An arginine jutting from a helix sat near the middle of this site, with another arginine one turn along and a stretch of mostly hydrophobic surface beyond. The target was an MGMT family protein from Pseudomonas sp., and the binder was an antibody Fv. All structures here were computed, and every effect reflects a prediction of how well the partners fit, with nothing measured.

Target sequence: MTEHPTACDDPPHPSPAEIRRTALYLTLHQVPQGKVVSYGELAAMAGLGRAARWVGRLLSQLPHDTTLPWHRVLGAGGRISLPAGTASGDEQRARLRAEGVTVSNNRVDIRRHGWRPIEHSG

Starting heavy and light chains: VH: QVQLVQSGAEVVKPGASVKVSCKASGYTDDNVEFHWVRQAPGQGLEWIGSIDYYEGETNYAQKFQGRATLTVDTSISTAYMELSRLRSDDTAVYYCTRLQYLPGEIDEVWGKGTTVTVSS VL: DIVMTQTPLSLSVTPGQPASISCKSSQSLVDEEGFTELSWYLQKPGQSPQSLIYKVSKRSSGVPDRFSGSGSGTDFTLKISRVEAEDVGVYYCGQLNLFPGTFGSGTKVEIK

A model of the two together, with the target as the first chain:
């Protein structure tokens, strides 16, 4: 078994960016139905520290047909920033409500619906 | 709809400093960054720098490194740009812009600009 | 620094006719995540710039569907399918992702 340089024809090793993205996606997939996290909380849970902006950038690039539960990611304090009346904003609210999450005044009660992985892993 | 309210026009002397404010209406989340862009009379757009609203990380164009200082005050949803050692060619309209990264979307709003005139 | 070259520098259009603006970057705008965050802005006379297109081809909120963006790598295009009087102004391409942020020199669009 031989190690070779990453510049060769070998199968690519994941870059640091790919490792971080994979960690984020795996963590997001673990957010249970009926639970929510903030951008900063998701970054911390994925081992990325407080990189809320980076999480936001990644989620902003998700394809239309993604299966990731992006609707469970909210602003700090449980705020929904996607505007009501837009396709994505209405979808987020509808999907949260279908999961039993109360959405009032563009806000989710994070005391009730906030995800704590150790306590709520399923 | 978020609106950005910038501080009023400034007339300053060469060598002085100016500090421009940019207040966002309503609540500002942790997935936001502000950028500062200027436009000299009759000219195009020139990027000055950016600041991560929550983490406070800054980036500056090399031309402004050491002269521009970007800060935020999260308690009042306000971003600031300070430019020191002003010269006549710093006369421009200074814009703030706010980017919010949302699932599938990037929301970008521009302030109306702050005119800074450097006059001897 | 990434240089953004716009062509043409000015464009005079008969109302109702299409318009096309080119933006070429001196290096690829694809970031380390594989994403491209090329934006188009319109600055109407006496106003601040406003976002028209982001992520190469996505229309900003409230932007009519006569505006479309396309491109990849280093070559990008803004198209206006039917120019209206309210479309007059200076159009800029820009990128705020691969620091330092940079803008094209602008394309002035007028109605003839």
């Amino acid at each position: 078994m031989t190690e070779h340089p990453t510049a060769c024809d070998d199968p690519p090793h994941p870059s640091p960016a790919e490792i971080r993205r994979t960690a984020l996606y795996l963590t997001l997939h673990q957010v249970p139905q009926g639970k929510v996290v903030s951008y900063g909380e998701l970054a911390a849970m994925a081992g990325l520290g407080r990189a809320a902006r980076w999480v936001g950038r990644l989620l902003s690039q998700l394809p239309h047909d993604t299966t990731l539960p992006w609707h469970r990611v909210l602003g700090a304090g449980g705020r929904i920033s996607l505007p009501a009346g837009t396709a994505s904003g209405d979808e987020q609210r509808a999907r949260l409500r279908a999961e039993g999450v109360t959405v009032s005044n563009n806000r989710v009660d994070i005391r009730r619906h906030g995800w704590r992985p150790i306590e709520h892993s399923g | 709809q978020v609106q950005l309210v910038q501080s009023g026009a400034e007339v300053v002397k060469p060598g002085a400093s100016v500090k421009v404010s940019c207040k966002a209406s309503g609540y500002t989340d942790d997935n936001v960054e502000f950028h500062w862009v200027r436009q000299a009379p009759g000219q195009g757009l020139e990027w000055i720098g950016s600041i991560d609203y929550y983490e406070g990380e800054t980036n500056y164009a090399q031309k402004f490194q050491g002269r521009a200082t970007l800060t935020v005050d999260t308690s009042i949803s306000t971003a600031y740009m300070e430019l020191s050692r002003l010269r006549s060619d710093d006369t421009a309209v200074y814009y703030c812009t706010r980017l919010q990264y949302l699932p599938g979307e990037i929301d970008e709003v521009w302030g109306k600009g702050t005119t800074v005139t450097v006059s001897s | 620094d990434i240089v953004m070259t716009q062509t043409p520098l000015s464009l005079s259009v008969t109302p109702g006719q299409p318009a096309s603006i080119s933006c070429k970057s001196s290096q690829s705008l694809v970031d380390e995540e594989g994403f491209t965050e090329l934006s188009w802005y319109l600055q109407k006379p006496g106003q601040s710039p406003q976002s028209l297109i982001y992520k190469v081809s996505k229309r900003s909120s409230g932007v009519p569907d006569r505006f479309s963006g396309s491109g990849s790598g280093t070559d990008f295009t803004l198209k206006i399918s039917r120019v209206e009087a309210e479309d007059v102004g200076v159009y800029y391409c820009g990128q705020l992702n691969l620091f330092p942020g940079t803008f094209g020199s602008g394309t002035k669009v007028e109605i003839k």

Numbering runs sequentially along each chain. Binder residues are marked heavy or light, and unmarked residues belong to the target. The two arginines were Arg53 and Arg57. Each mutant was built on the best design so far, which I call the template, and compared with it.

The first mutant was heavy G104E + heavy I106S + light E37Y. Heavy Gly104 in CDR-H3 had a backbone hydrogen bond with Leu59, heavy Ile106 grazed Ser60 and Gln61, and light Glu37 in CDR-L1 had a salt bridge to Arg57 and a hydrogen bond to Gln61. The combination was expected to weaken binding. Heavy Glu104 lay against Ser88 without the Leu59 bond, heavy Ser106 made no lasting contact, and light Tyr37 rested on Arg57. Heavy Pro103 also left Trp70, which suggests a displaced loop, though no one change could be blamed.

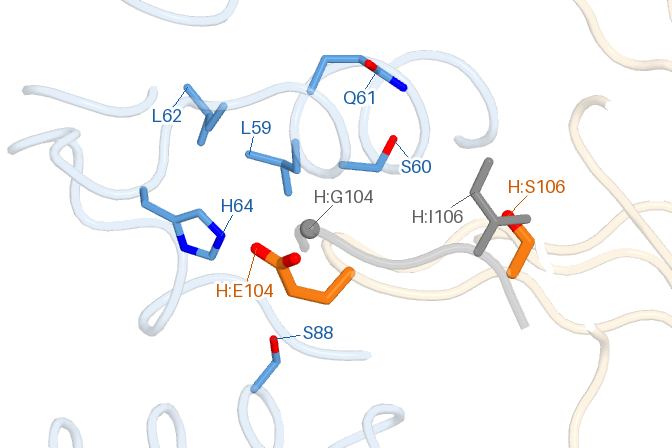
Heavy G104E and heavy I106S near Leu59, Ser60, Gln61 and Ser88, with old side chains gray, new ones orange and target residues blue. The close-ups each come from a single predicted structure, whose polar contacts are dashed; the text follows the consensus of the predictions, so the two can differ.

Heavy Y101H changed a CDR-H3 tyrosine that lay across Arg53, Gly56, Arg57 and Ser60. So, this mutant versus the template: the mutant was predicted to bind more weakly. Histidine kept the other contacts but lost Arg53. The smaller ring probably could not span both arginines, whose flat charged groups and long stems pack well against aromatics.

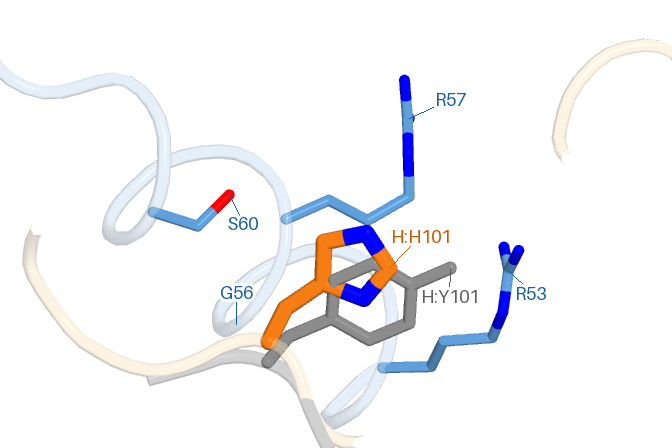
Heavy Y101H with Arg53, Gly56, Arg57 and Ser60.

Heavy Y27W enlarged a CDR-H1 ring that leaned on Arg79. If I had to sum up the prediction in a word, it would be neutral. Tryptophan leaned on the same arginine and found no new partner, so the extra surface apparently went unused.

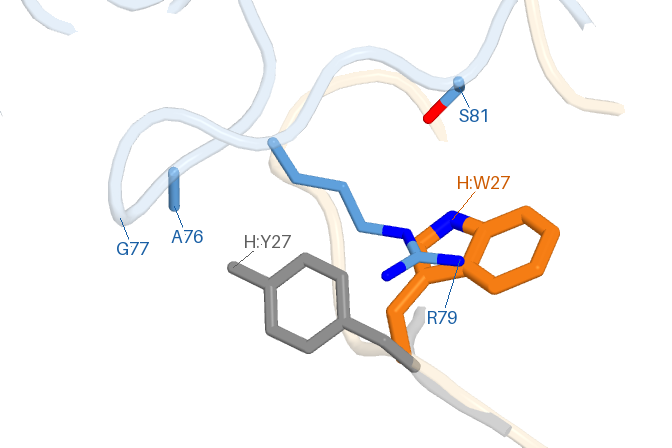
Heavy Y27W beside Ala76, Arg79 and Ser81.

Heavy E33D shortened a CDR-H1 acid that packed against Arg53 and formed a salt bridge with it. Where this change was made, predicted affinity climbed, and the mutant became the template. Aspartate kept both interactions, while heavy Tyr101 lost touch with Ser60. The contacts did not explain the gain, although a shorter side chain may have fitted more easily beside the arginine.

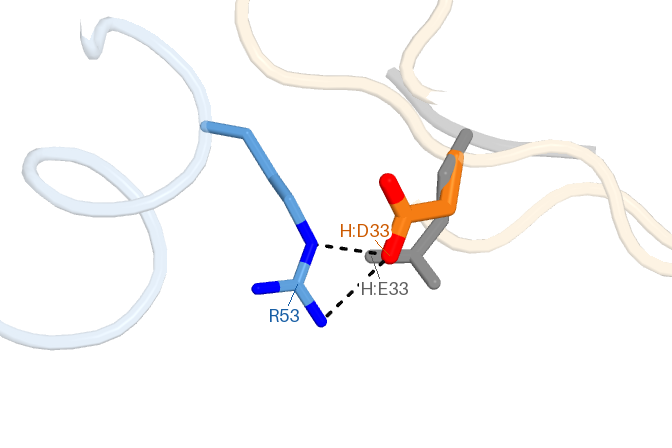
Heavy E33D facing Arg53.

Heavy L102S put a small polar residue in place of a CDR-H3 leucine that touched Leu82. As for this mutant, it ended up binding worse in the prediction. Serine still reached Leu82 and hydrogen bonded to Ser81, but heavy Gln100 lost its own bond to Ser81 and heavy Tyr54 stopped packing on Arg50. One hydrogen bond had in effect replaced another, likely at the cost of hydrophobic burial.

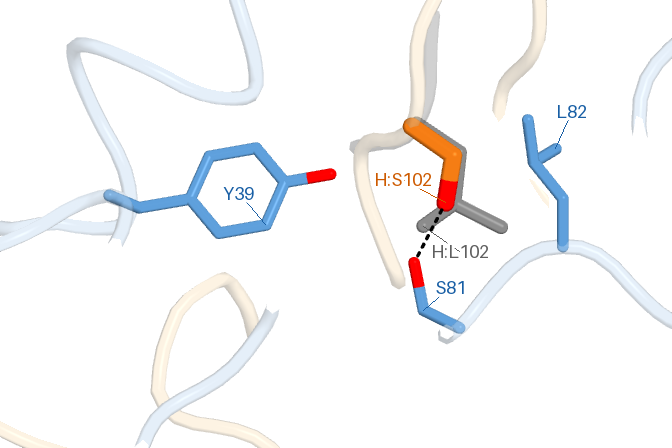
Heavy L102S near Tyr39, Ser81 and Leu82.

Next came heavy D30E + heavy E105N + light F35M. Heavy Asp30 touched Ala52 and bonded to the Gly40 backbone, heavy Glu105 bonded to Ser88, and light Phe35 covered Leu58 and Gln61. Set against the template, the mutant's computed binding was inferior. Heavy Glu30 added hydrogen bonds to Ser38 and the Tyr39 backbone, but heavy Asn105 only brushed Ser60 and light Met35 missed Leu58. Light Glu37 and light Lys55 also lost interactions with Gln61. A loosened light-chain grip may have outweighed the new bonds, but the changes were not separated.

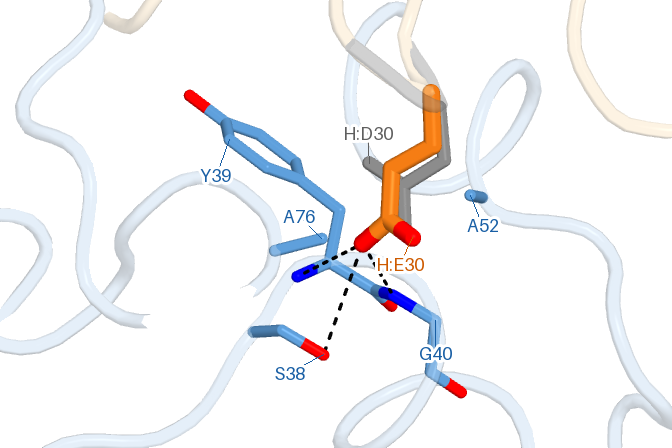
Heavy D30E among Ser38, Tyr39, Gly40 and Ala52.

Heavy E105L was a lone change to the CDR-H3 glutamate that bonded to Ser88. It was expected to leave binding about as it was. Leucine gave up that bond and only skimmed Ser60 and Leu82. The bond was probably worth little, as is common where water competes for both partners.

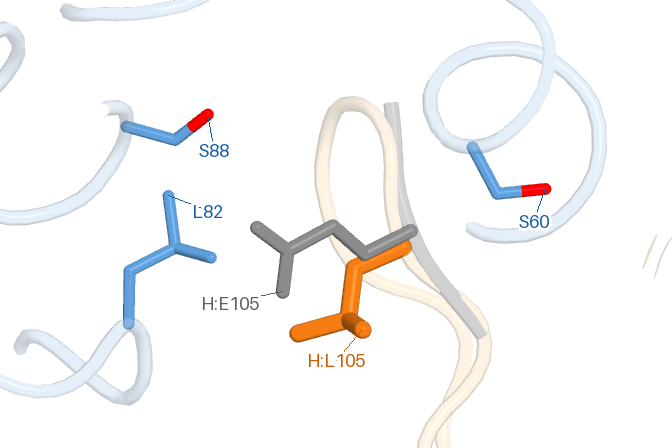
Heavy E105L with Ser60, Leu82 and Ser88.

Another mutant combined heavy Y54G + heavy E55K + light E37Y. In CDR-H2, heavy Tyr54 touched Arg50 and Ala52 and hydrogen bonded to the arginine, which heavy Glu55 also lay against. Light Glu37 still engaged Arg57 and Gln61. So, mutant versus template: the mutant was predicted to bind tighter, and all three changes were carried forward.

Heavy Gly54 had no steady contact and heavy Lys55 hardly met Arg50. Light Tyr37 lost the salt bridge but packed on both Arg57 and Gln61, keeping a hydrogen bond to the latter. Broader packing there, or less crowding at Arg50, could account for the gain. Light E37Y had also been part of the first, weaker mutant, so I would not credit it alone.

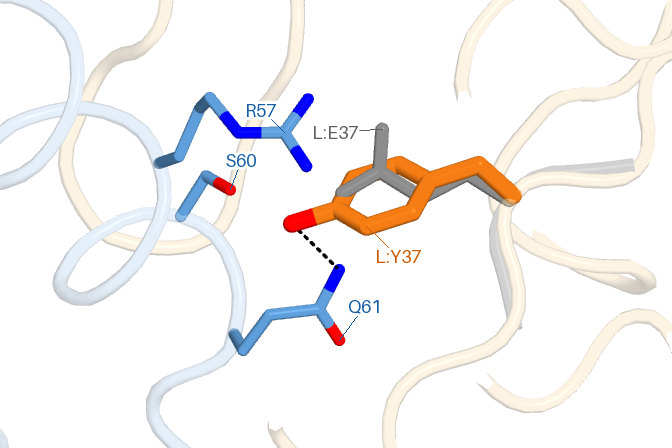
Light E37Y against Arg57, Ser60 and Gln61.

Heavy D33I removed the charge from the aspartate that packed and paired with Arg53. In a word, the modelled effect was neutral. Isoleucine still packed against the arginine, and heavy Asp52 picked up a salt bridge to it. That handover probably covered the loss, suggesting that the countercharge could come from either position.

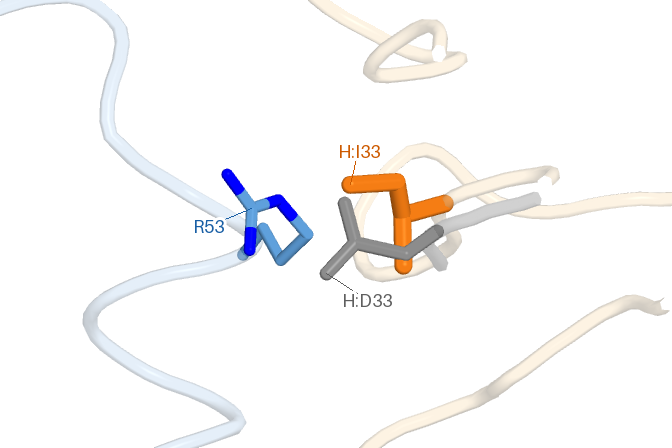
Heavy D33I next to Arg53.

Heavy D33N + heavy D52E + heavy G104Q altered both of those acids at Arg53, along with the glycine bonded to the Leu59 backbone. With these changes, predicted affinity fell sharply. Heavy Asn33 packed on Arg53 and heavy Glu52 made a salt bridge to it. Heavy Gln104 kept the Leu59 bond, reached Leu62 and Trp70, and bonded to the Pro63 backbone. Elsewhere, heavy Asp30 left Ala52 and light Glu33 lost a salt bridge to Arg21. These contacts hardly explained so large a drop, nor showed which change caused it.

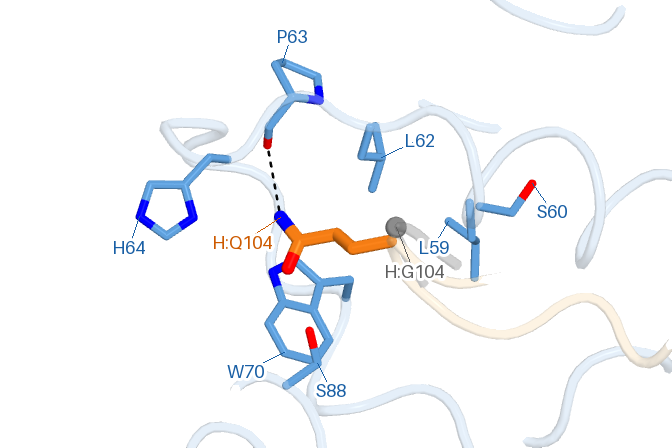
Heavy G104Q near Leu59, Leu62, Pro63 and Trp70.

Heavy Y101E swapped the ring lying over Arg53, Gly56 and Arg57 for an acid. As for its modelled binding, the mutant ended up far worse. Glutamate made a salt bridge to Arg57 and a hydrogen bond to Ser60, but left Arg53 and Gly56. Heavy Asp52 also lost Arg53, and heavy Gly104 lost its Leu59 bond. A complementary charge seemed a poor substitute for a flat surface that may also have braced the loop.

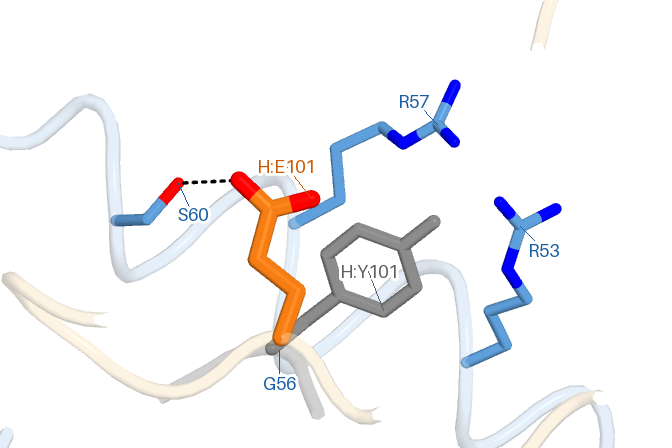
Heavy Y101E with Arg53, Gly56, Arg57 and Ser60.

Heavy D52G removed the CDR-H2 side chain that rested against Arg53. Compared with the template, its predicted binding was greatly inferior. Glycine scarcely reached the arginine. Heavy Asp30 gained a backbone bond to Arg53, but heavy Tyr101 lost that residue, heavy Leu102 lost Ser81, and light Glu33 lost its Arg21 salt bridge. The aspartate had probably helped position Arg53 for its other partners.

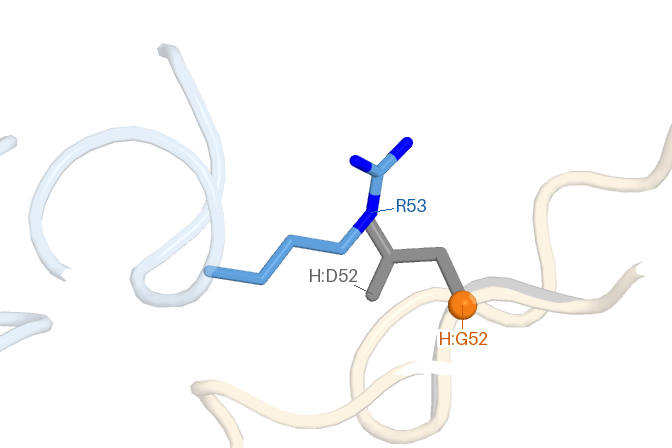
Heavy D52G beside Arg53.

Light E33Q neutralized a CDR-L1 glutamate that touched Ala17, packed and hydrogen bonded with Trp54, and had salt bridges to Arg20 and Arg21. The change was expected to leave binding much the same. Glutamine kept only a hydrogen bond to Arg21. Exposed salt bridges at a rim often contribute little, which may explain why losing so much mattered so little.

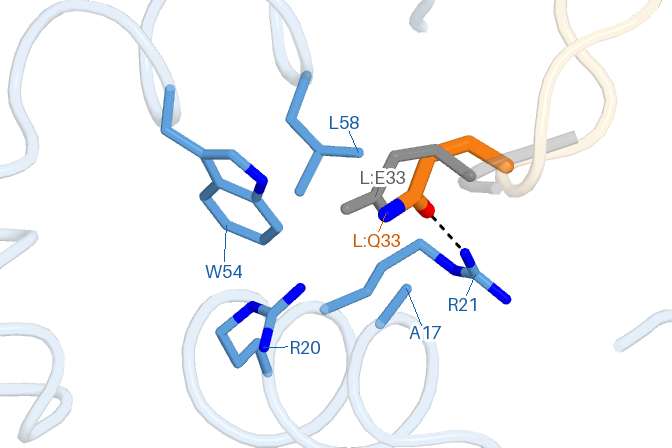
Light E33Q near Ala17, Arg20, Arg21 and Trp54.

Heavy N31T + heavy D52S + heavy Y101R changed the asparagine against Tyr39, the aspartate against Arg53, and the tyrosine across Arg53, Gly56 and Arg57. Mutant versus template: the mutant was predicted to bind far more weakly. The complex could not be modelled reliably, so there were no new contacts to interpret. Removing an acid and adding a positive charge near two arginines was plausibly repulsive, and both positions had already proved sensitive alone.

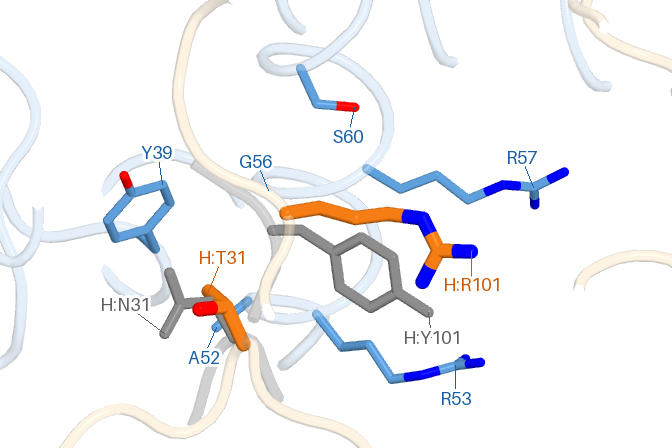
Heavy Y101R and heavy N31T with Tyr39, Arg53, Gly56 and Arg57.

Heavy G104F put a ring on the CDR-H3 glycine, whose only contact was its backbone bond with Leu59. My one-word summary of the prediction would be better, and this mutant became the template. Phenylalanine preserved the bond and packed against Leu62, Pro63, His64, Thr66 and Trp70. It seemed to fill a largely nonpolar hollow that glycine had left empty. Glutamine had reached part of that hollow, but it was polar and came with other changes, so the comparison was imperfect.

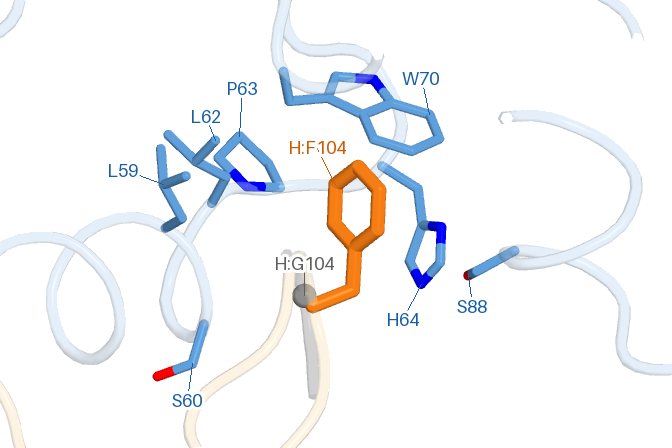
Heavy G104F among Leu59, Leu62, Pro63, His64 and Trp70.

Heavy D29Y replaced a CDR-H1 aspartate that touched Gly75 and bonded to the Ala76 backbone. Where this change was made, computed affinity slipped. Tyrosine spread over Gly75, Arg79 and Ser81 but lost the hydrogen bond. This target loop apparently suited a small polar partner better than extra bulk.

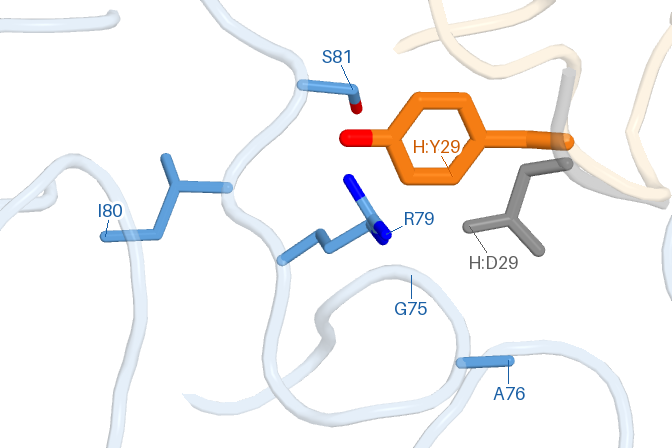
Heavy D29Y along Gly75, Ala76, Arg79 and Ser81.

Heavy Y101T put a short, branched residue in place of the tyrosine covering Arg53, Gly56 and Arg57. The binder ended up with worse predicted binding. Threonine touched Gly56 and Arg57 and bonded to the Arg57 backbone. Like histidine and glutamate, it missed Arg53, which was the likely shared shortcoming.

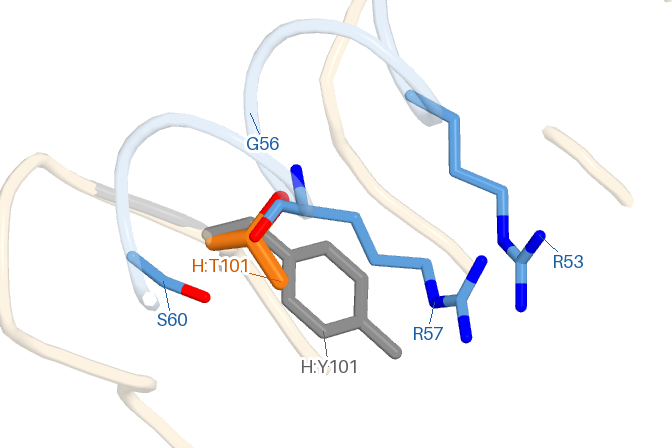
Heavy Y101T with Arg53, Gly56 and Arg57.

The best design overall carried heavy E33D + heavy Y54G + heavy E55K + heavy G104F + light E37Y. It was predicted to bind far better than the starting Fv, with a confidently modelled interface.

Final heavy and light chains: VH: QVQLVQSGAEVVKPGASVKVSCKASGYTDDNVDFHWVRQAPGQGLEWIGSIDYGKGETNYAQKFQGRATLTVDTSISTAYMELSRLRSDDTAVYYCTRLQYLPFEIDEVWGKGTTVTVSS VL: DIVMTQTPLSLSVTPGQPASISCKSSQSLVDEEGFTYLSWYLQKPGQSPQSLIYKVSKRSSGVPDRFSGSGSGTDFTLKISRVEAEDVGVYYCGQLNLFPGTFGSGTKVEIK

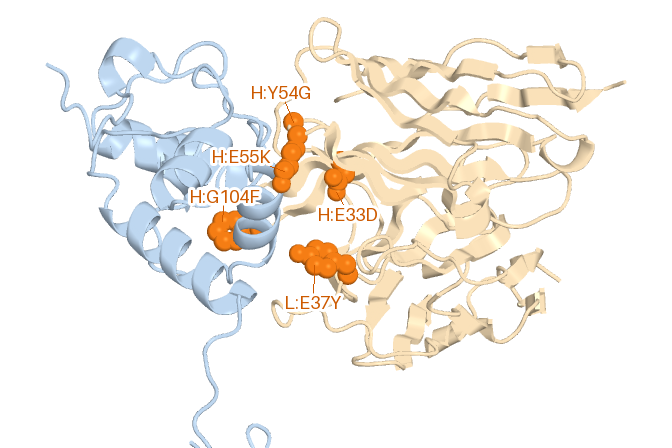
The whole final complex, with the target pale blue, the binder pale orange and side chains that differ from the start as orange spheres.

For this target, the predictions favored tyrosine at heavy 101 spanning Arg53 and Arg57, aspartate at heavy 52, and a residue shorter than glutamate at heavy 33, either aspartate or isoleucine. They favored phenylalanine at heavy 104 in the hollow by Leu62 and Trp70, with the Leu59 backbone bond intact. Leucine was preferred to serine at heavy 102, and aspartate to tyrosine at heavy 29. Tyrosine at light 37 was supported only together with glycine and lysine at heavy 54 and 55, while heavy 27, heavy 105 and light 33 each tolerated the substitution tried alone.

The predictions argued against shrinking or charging heavy 101, removing the side chain at heavy 52, and trading close packing at the center for an extra hydrogen bond or salt bridge.